Side-chain preferences of a minibinder against a thermonuclease family protein

A phenylalanine, the only aromatic residue of the site, lay among valines and threonines on the β-strands of the target, a thermonuclease family protein from Alphaproteobacteria. All structures and binding effects described here were computed, not measured.

Target sequence: MSRQAPLIRPTLMRLCLALAAALALAPPPATAQGPVISGVVLRVTDGDTFRLSGLDVAIRIWGLDAPERKQRGGSAATQAMRDLIDGHTLTCVQRDTDRYRRVVGQCFLEDGQDIAAAMIAAGVAREYCRYSRGYYGTC

Starting binder, 88 residues: QDVYIFDRADALSKEEMKQMKEILEEKGVDMDDKELSELVSRAVKNEKLFALFIQGVVTGKFEAFEKQLKKVEDGGDDDFSSSRRYRR

Predicted complex (target, then binder):
Amino acid sequence: MSRQAPLIRPTLMRLCLALAAALALAPPPATAQGPVISGVVLRVTDGDTFRLSGLDVAIRIWGLDAPERKQRGGSAATQAMRDLIDGHTLTCVQRDTDRYRRVVGQCFLEDGQDIAAAMIAAGVAREYCRYSRGYYGTC
Amino acid sequence: QDVYIFDRADALSKEEMKQMKEILEEKGVDMDDKELSELVSRAVKNEKLFALFIQGVVTGKFEAFEKQLKKVEDGGDDDFSSSRRYRR
Repeated sequence: MSRQAPLIRPTLMRLCLALAAALALAPPPATAQGPVISGVVLRVTDGDTFRLSGLDVAIRIWGLDAPERKQRGGSAATQAMRDLIDGHTLTCVQRDTDRYRRVVGQCFLEDGQDIAAAMIAAGVAREYCRYSRGYYGTC
Repeated sequence: QDVYIFDRADALSKEEMKQMKEILEEKGVDMDDKELSELVSRAVKNEKLFALFIQGVVTGKFEAFEKQLKKVEDGGDDDFSSSRRYRR
């Protein structure tokens, strides 16, 4: 087995192979729900971005807008995220891939706590209403 | 340390089911094929529920999944449906 679990996209590959006339990798609709990704947190980048051990791309928390590290409140948001998730196993529903090839995911702690919701409730980050459309109820 | 990736579908592939059973065995969780298949079929009906099911498989701890499953199946709303999660 390779040094990480294979990134399995069996649904896309099966669809391509099922229709011989469509051998090209036709992308699924861009809004199609992606896979569930689970792993241990390797590193927090900032208040809404982190990496899992064994995943080659970063995860951006869906629906959360945290100040960047250099902005007002950025250090506090980054530290709050570290306090919340460092060393934990997270499970994320991939909702999108952004222009930096990051996973845009809605992520949960082992106890089922929604990470974006916890950060918003702590007052260290805001709901990203453009994407969440009020999902967290603070728009 | 491994990352795990599963598609949410009406039925997981044979490979995904085999992988889940291997992880569950490693975690000491005794779950036969019938029970696993039933839980998957219930879990895939809701995005959060499926994520919590996968969390349970990966960690061997199903408490969060079981609580959410009961909430969903008893007709409760999901955690993200109304504006009641912020002060008014």

In the starting model, binder Tyr4 and Phe6 formed backbone hydrogen bonds with target Ser38 and Val36. The binder's third helix lay across target Val36, Thr91 and Phe108. Each variant was made from the best design so far and compared with it.

1. Lysine in place of binder Glu47, proline in place of Val58 and serine in place of Ala64 were predicted to diminish binding greatly. No reliable complex emerged. Lysine would face target Arg95 with a like charge where glutamate had formed a salt bridge, and proline could distort the third helix, but neither effect was isolated.

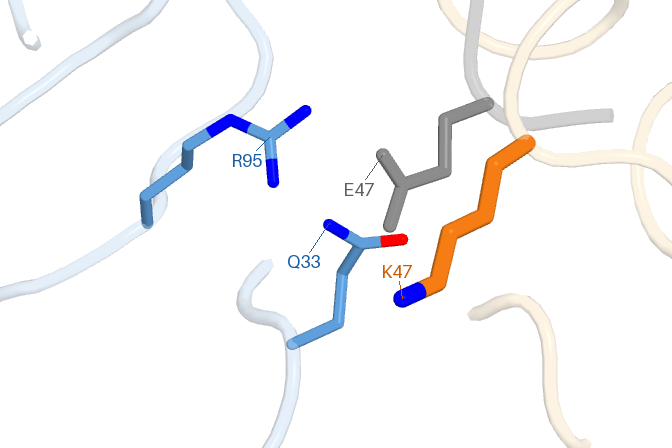
Lysine in place of Glu47, laid onto the earlier complex near Gln33 and Arg95, with the old side chain gray, the new one orange and target residues blue. Dashes in these pictures mark polar contacts in a single prediction; the discussion ignores those that don't recur across predictions.

2. With tyrosine in place of Asp7, tryptophan in place of Glu47 and arginine in place of Ala64, the binder was predicted to bind worse. Tryptophan traded the salt bridge for packing on target Ala32 to Gly34, Val36 and Val93, while tyrosine and arginine reached the target backbone at Pro6 and Asp111. The binder shifted, however, and its Lys48 and Ala51 left target Phe108, a loss that may have outweighed the gains.

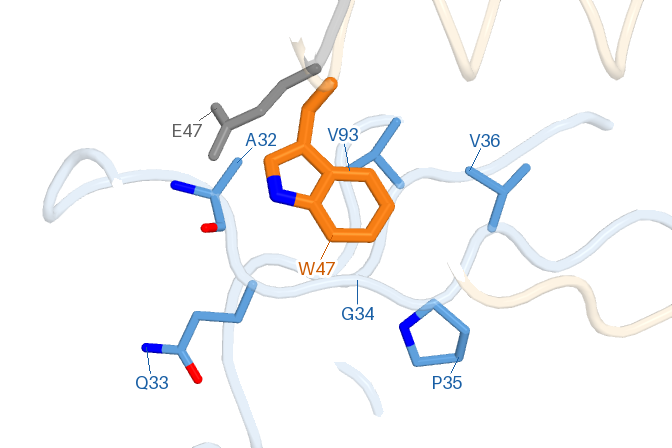
Tryptophan in place of Glu47, beside target Ala32 to Val36 and Val93.

3. The calculation strongly disfavored alanine in place of Val3, lysine in place of Arg8, glycine in place of Ser13 and glutamine in place of Glu16. The binder could not be placed with confidence. Of the original residues, only Val3 had packed appreciably, against target Gly54 and Leu55, so shortening it was one possible cause.

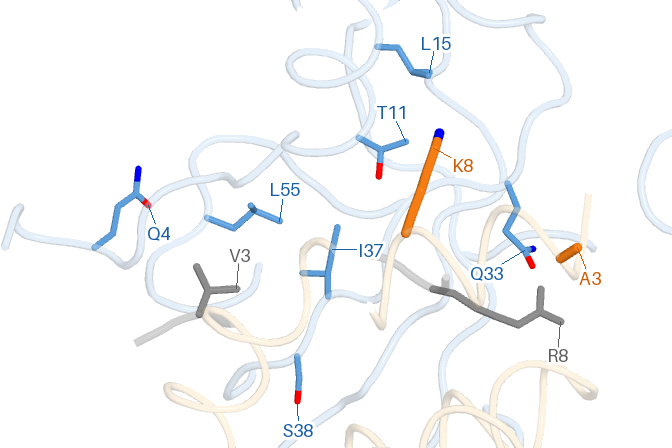
Alanine in place of Val3 and lysine in place of Arg8, laid onto the earlier complex near target Gln33, Ile37, Ser38 and Leu55.

4. Histidine in place of Gln1, glutamate in place of Asp2, leucine in place of Phe6 and alanine in place of Leu52 were expected to reduce affinity sharply. The binding position became uncertain. Phe6 had bonded to target Val36 through its backbone, which leucine could also do, and the others had only grazed the target, so the contacts left this result unexplained.

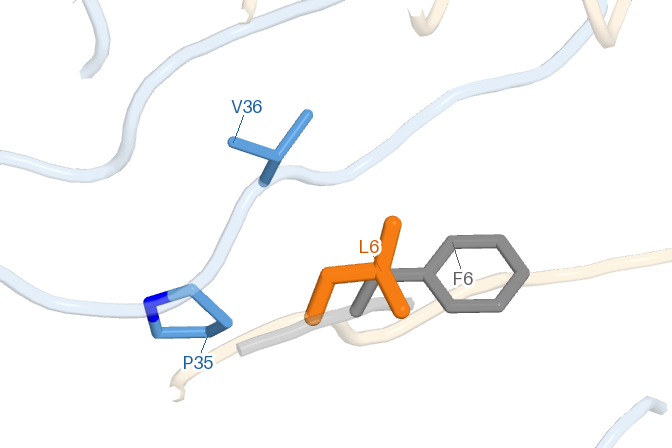
Leucine in place of Phe6, laid onto the earlier complex beside target Pro35 and Val36.

5. Glutamate in place of Ala64, alone, was predicted to bind far worse. Alanine had rested on target Asp111, whereas glutamate made no lasting contact, and binder Gln55 lost its hydrogen bonds to target Thr89 and Thr91. This spot may suit a small nonpolar residue, and an acid would be especially awkward beside an aspartate.

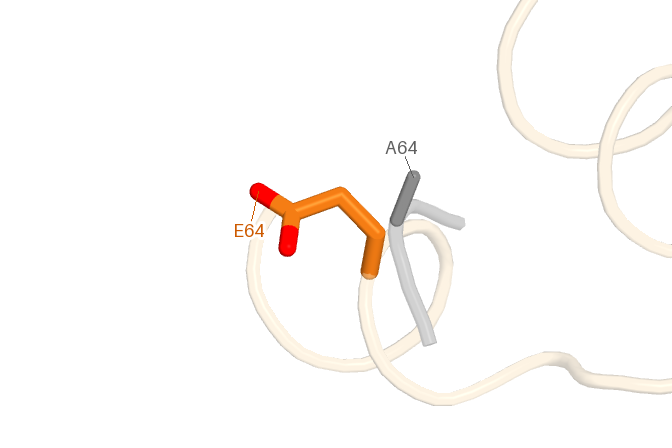
Glutamate in place of Ala64, with no target residue close enough to be drawn.

6. A large drop in affinity was predicted for alanine in place of Val3, lysine in place of Arg8 and serine in place of Ala64. The binder docked differently, with none of these residues steadily engaged. Losing the packing on target Gly54, Leu55 and Asp111 may have loosened both edges of the interface.

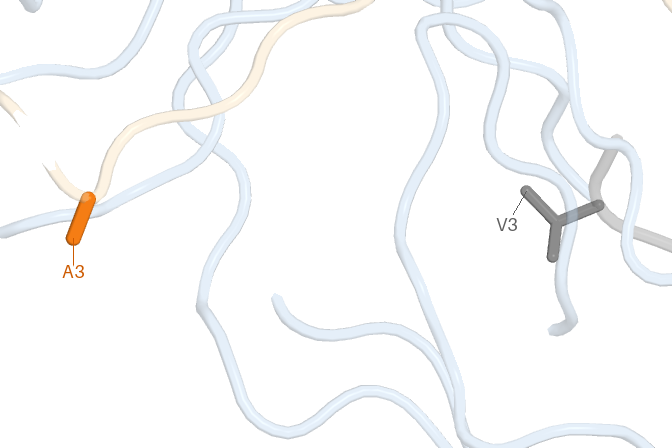
Alanine in place of Val3, with no target residue within drawing range.

7. Glutamate in place of Asp7, aspartate in place of Glu47, leucine in place of Phe50 and glutamate in place of Gln55 left predicted binding about the same. Leucine still covered target Val36, and Glu55 still hydrogen-bonded to Thr91, though near the like charge of Glu110. The shorter Asp47 touched target Val93 instead of pairing with Arg95. New contacts from binder Arg8 may have offset these costs. The starting design was retained.

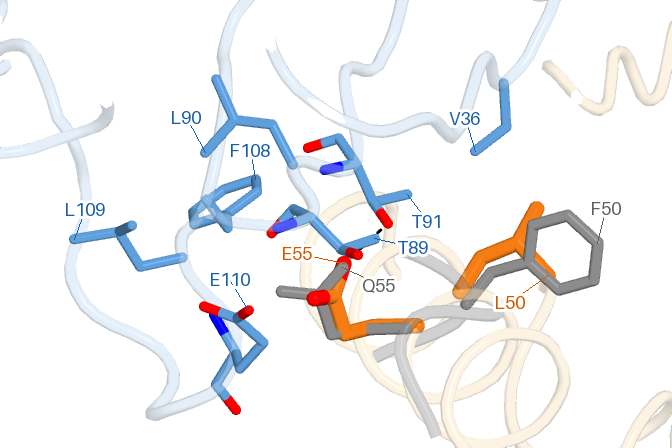
Glutamate in place of Gln55 and leucine in place of Phe50, with target Val36, Thr89, Thr91 and Glu110.

8. The calculation was essentially indifferent to methionine in place of Phe80, which was not kept. Packing on target Tyr135 disappeared, suggesting that this contact from the binder's tail contributed little.

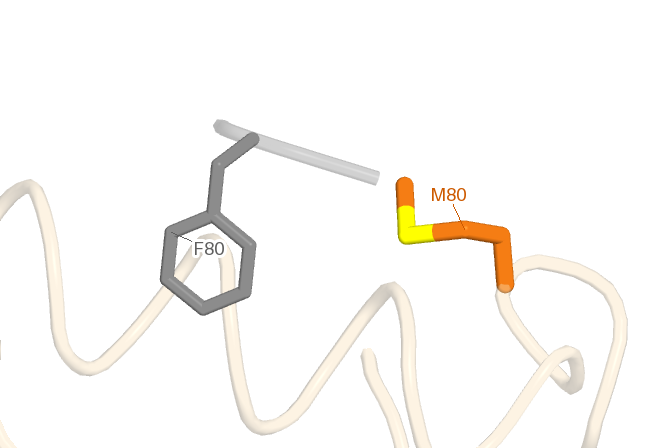
Methionine in place of Phe80, with no target residue near enough to show.

9. Glycine in place of Asp2, proline in place of Ile5, tryptophan in place of Ser13 and glutamine in place of Glu47 were heavily disfavored by the calculation. No dependable arrangement was found. Ile5 had packed on target Pro35 and Ile37, and proline, lacking a backbone NH, fits strands poorly. Glutamine also removed the charge facing target Arg95. Either change could have contributed.

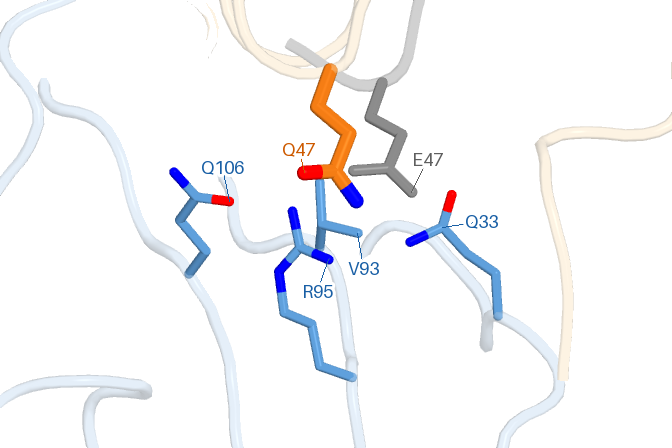
Glutamine in place of Glu47, laid onto the earlier complex near target Gln33, Val93 and Arg95.

10. Glutamate in place of Lys48, asparagine in place of Gln55 and glutamine in place of Arg88 were predicted to boost binding. The shorter amide kept the hydrogen bond to target Thr91 and bonded to the backbone of Glu110 instead of Thr89 and Leu109. Glu48 stayed on target Phe108 and bonded to Tyr135, although it approached Asp114, while Gln88 remained unengaged. The gain, achieved despite losing the Arg95 salt bridge, could not be assigned to one mutation. All three were carried forward.

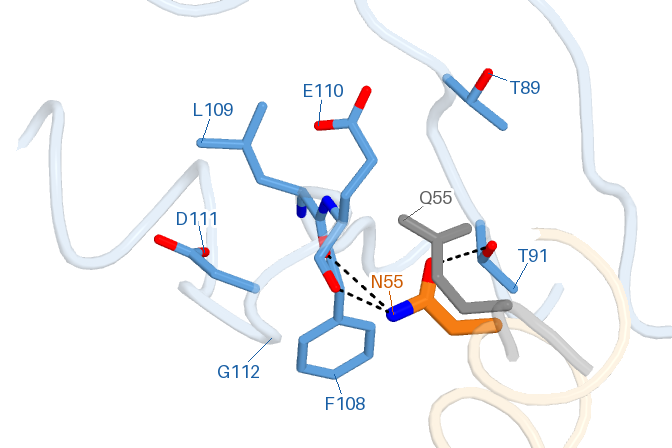
Asparagine in place of Gln55, among target Thr89, Thr91 and Phe108 to Gly112.

11. A variant with glutamate in place of Tyr4, leucine in place of Ile54 and serine in place of Ala64 was predicted to bind much worse. It gave no trustworthy complex. Glutamate favors strands less than tyrosine and might have weakened pairing with target Ser38, while leucine might have fitted Val36 and Thr91 differently. Ser64 had now appeared in three poor variants, but never alone.

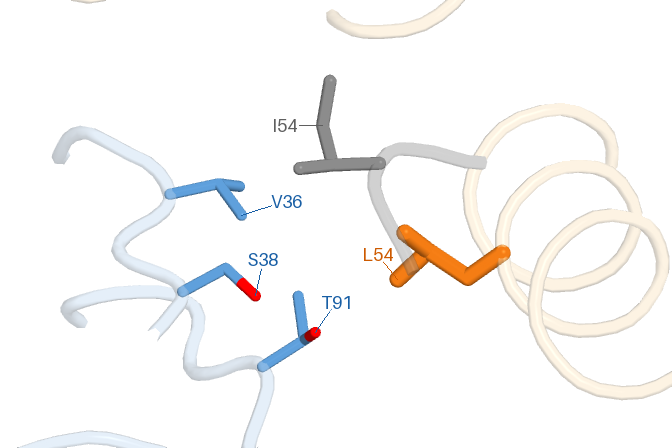
Leucine in place of Ile54, laid onto the earlier complex beside target Val36, Ser38 and Thr91.

12. Serine in place of Arg84 made little difference to expected affinity and was set aside. Neither side chain held the target. Elsewhere, binder Glu47 regained target Arg95, while binder Arg8 lost a hydrogen bond to target Gln33.

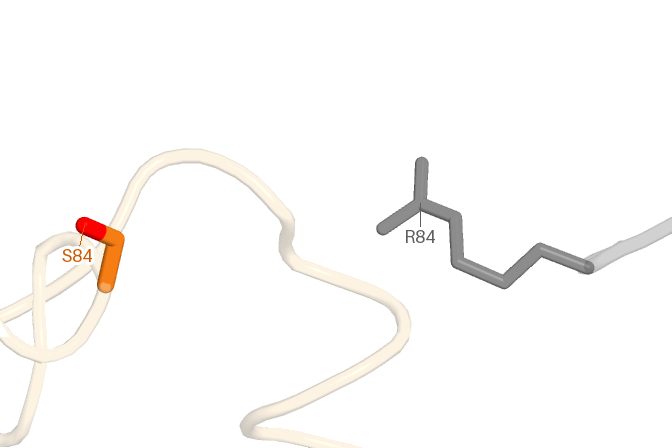
Serine in place of Arg84, with no target residue close enough to appear.

13. Serine in place of Asn55 was expected to enhance affinity, and this variant became the best design so far. Serine gave up the hydrogen bonds to target Thr91 and Glu110, keeping only the packing on Thr91. The benefit may have come from the accompanying shift: binder Gln1 met target Ser53, Val58 met Ser38, Glu47 paired with Arg95, and Glu48 escaped Asp114.

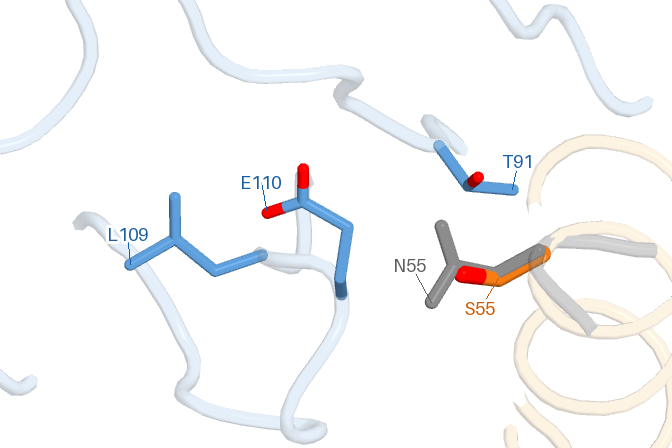
Serine in place of Asn55, near target Thr91, Leu109 and Glu110.

14. The calculation favored proline in place of Asp2, lysine in place of Glu48, asparagine in place of Ser55 and serine in place of Arg84, and all four were kept. Asparagine recovered its packing and backbone hydrogen bond at target Glu110. Lysine packed on Phe108 as glutamate had, perhaps with a charge better suited to the acidic surroundings. Pro2 only brushed the target, and Ser84 stayed free. Since serine alone had outperformed asparagine at position 55, the gain probably depended on the accompanying mutations.

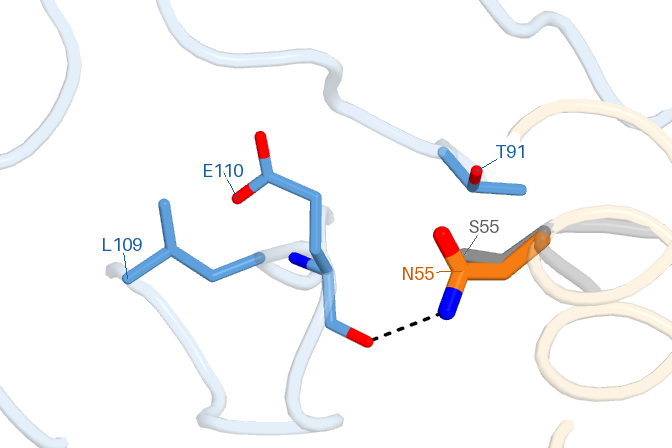
Asparagine in place of Ser55, near target Thr91, Leu109 and Glu110.

15. Histidine in place of Glu47 was predicted to diminish binding. Its ring packed on target Val93 and Arg95, but the salt bridge vanished and binder Thr59 left target Thr89. An acid appeared to suit this position, although variants 7 and 10 had shown the bridge itself to be dispensable in some settings.

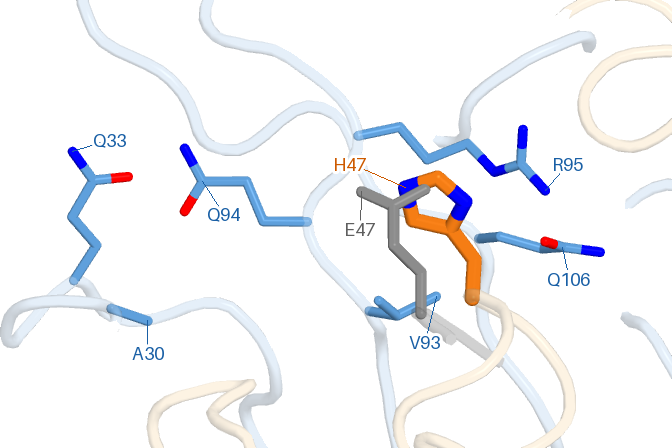
Histidine in place of Glu47, near target Gln33, Val93 and Arg95.

16. Tyrosine in place of Leu52, glutamine in place of Asn55, proline in place of Ala64 and isoleucine in place of Arg85 were expected to reduce affinity. Tyr52 and Pro64 reached target Gly112, Gln55 bonded to the backbone of Phe108 and Leu109, and Ile85 stayed free. Yet binder Ala51 left target Phe108 and Ile54 left Thr91, as in variant 2, suggesting that the bulkier residues had unseated the helix.

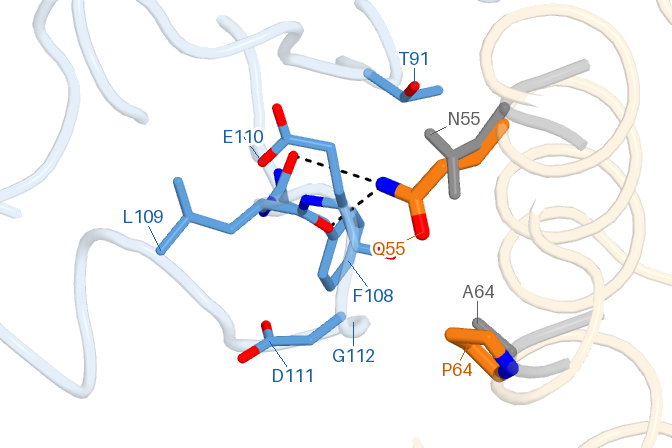
Glutamine in place of Asn55 and proline in place of Ala64, with target Thr91 and Phe108 to Gly112.

Variant 14 was the best overall, with a confidently modelled interface and far better predicted binding than the start. It differed from the starting binder only at Pro2, Asn55, Ser84 and Gln88.

Final sequence: QPVYIFDRADALSKEEMKQMKEILEEKGVDMDDKELSELVSRAVKNEKLFALFINGVVTGKFEAFEKQLKKVEDGGDDDFSSSSRYRQ

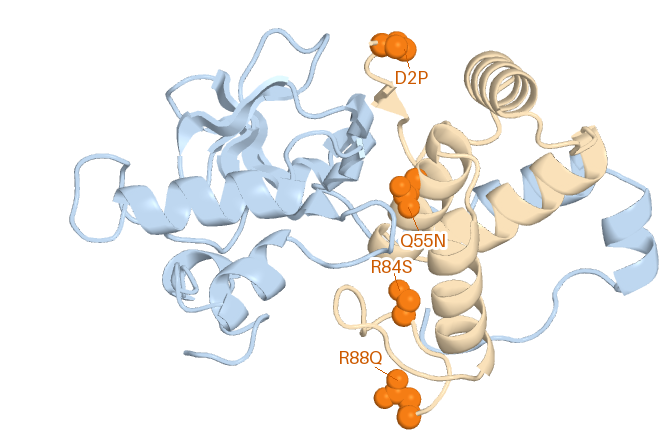
The final complex, with the target pale blue, the binder pale orange and side chains that differ from the start as orange spheres.

Taken together, the predictions favored a binder strand at positions 4 to 6 paired with target Val36 and Ser38, with nonpolar Val3 and Ile5 packing alongside. They also favored a closely seated helix, with Lys48, Ala51 and Leu52 on target Phe108, and hydrophobic residues at 50 and 54 over Val36. Position 55 did best with a short polar residue, asparagine or serine, against target Thr91, position 47 with glutamate facing Arg95, and position 64 with alanine beside Asp111. The tail tolerated changes at 80, 84 and 88. The calculations argued against glutamate at 64 and histidine at 47. Less certainly, because these mutations came in groups, they also discouraged shortening Val3, placing proline within the strand or third helix, and adding bulk that drew the helix away from target Phe108 and Thr91.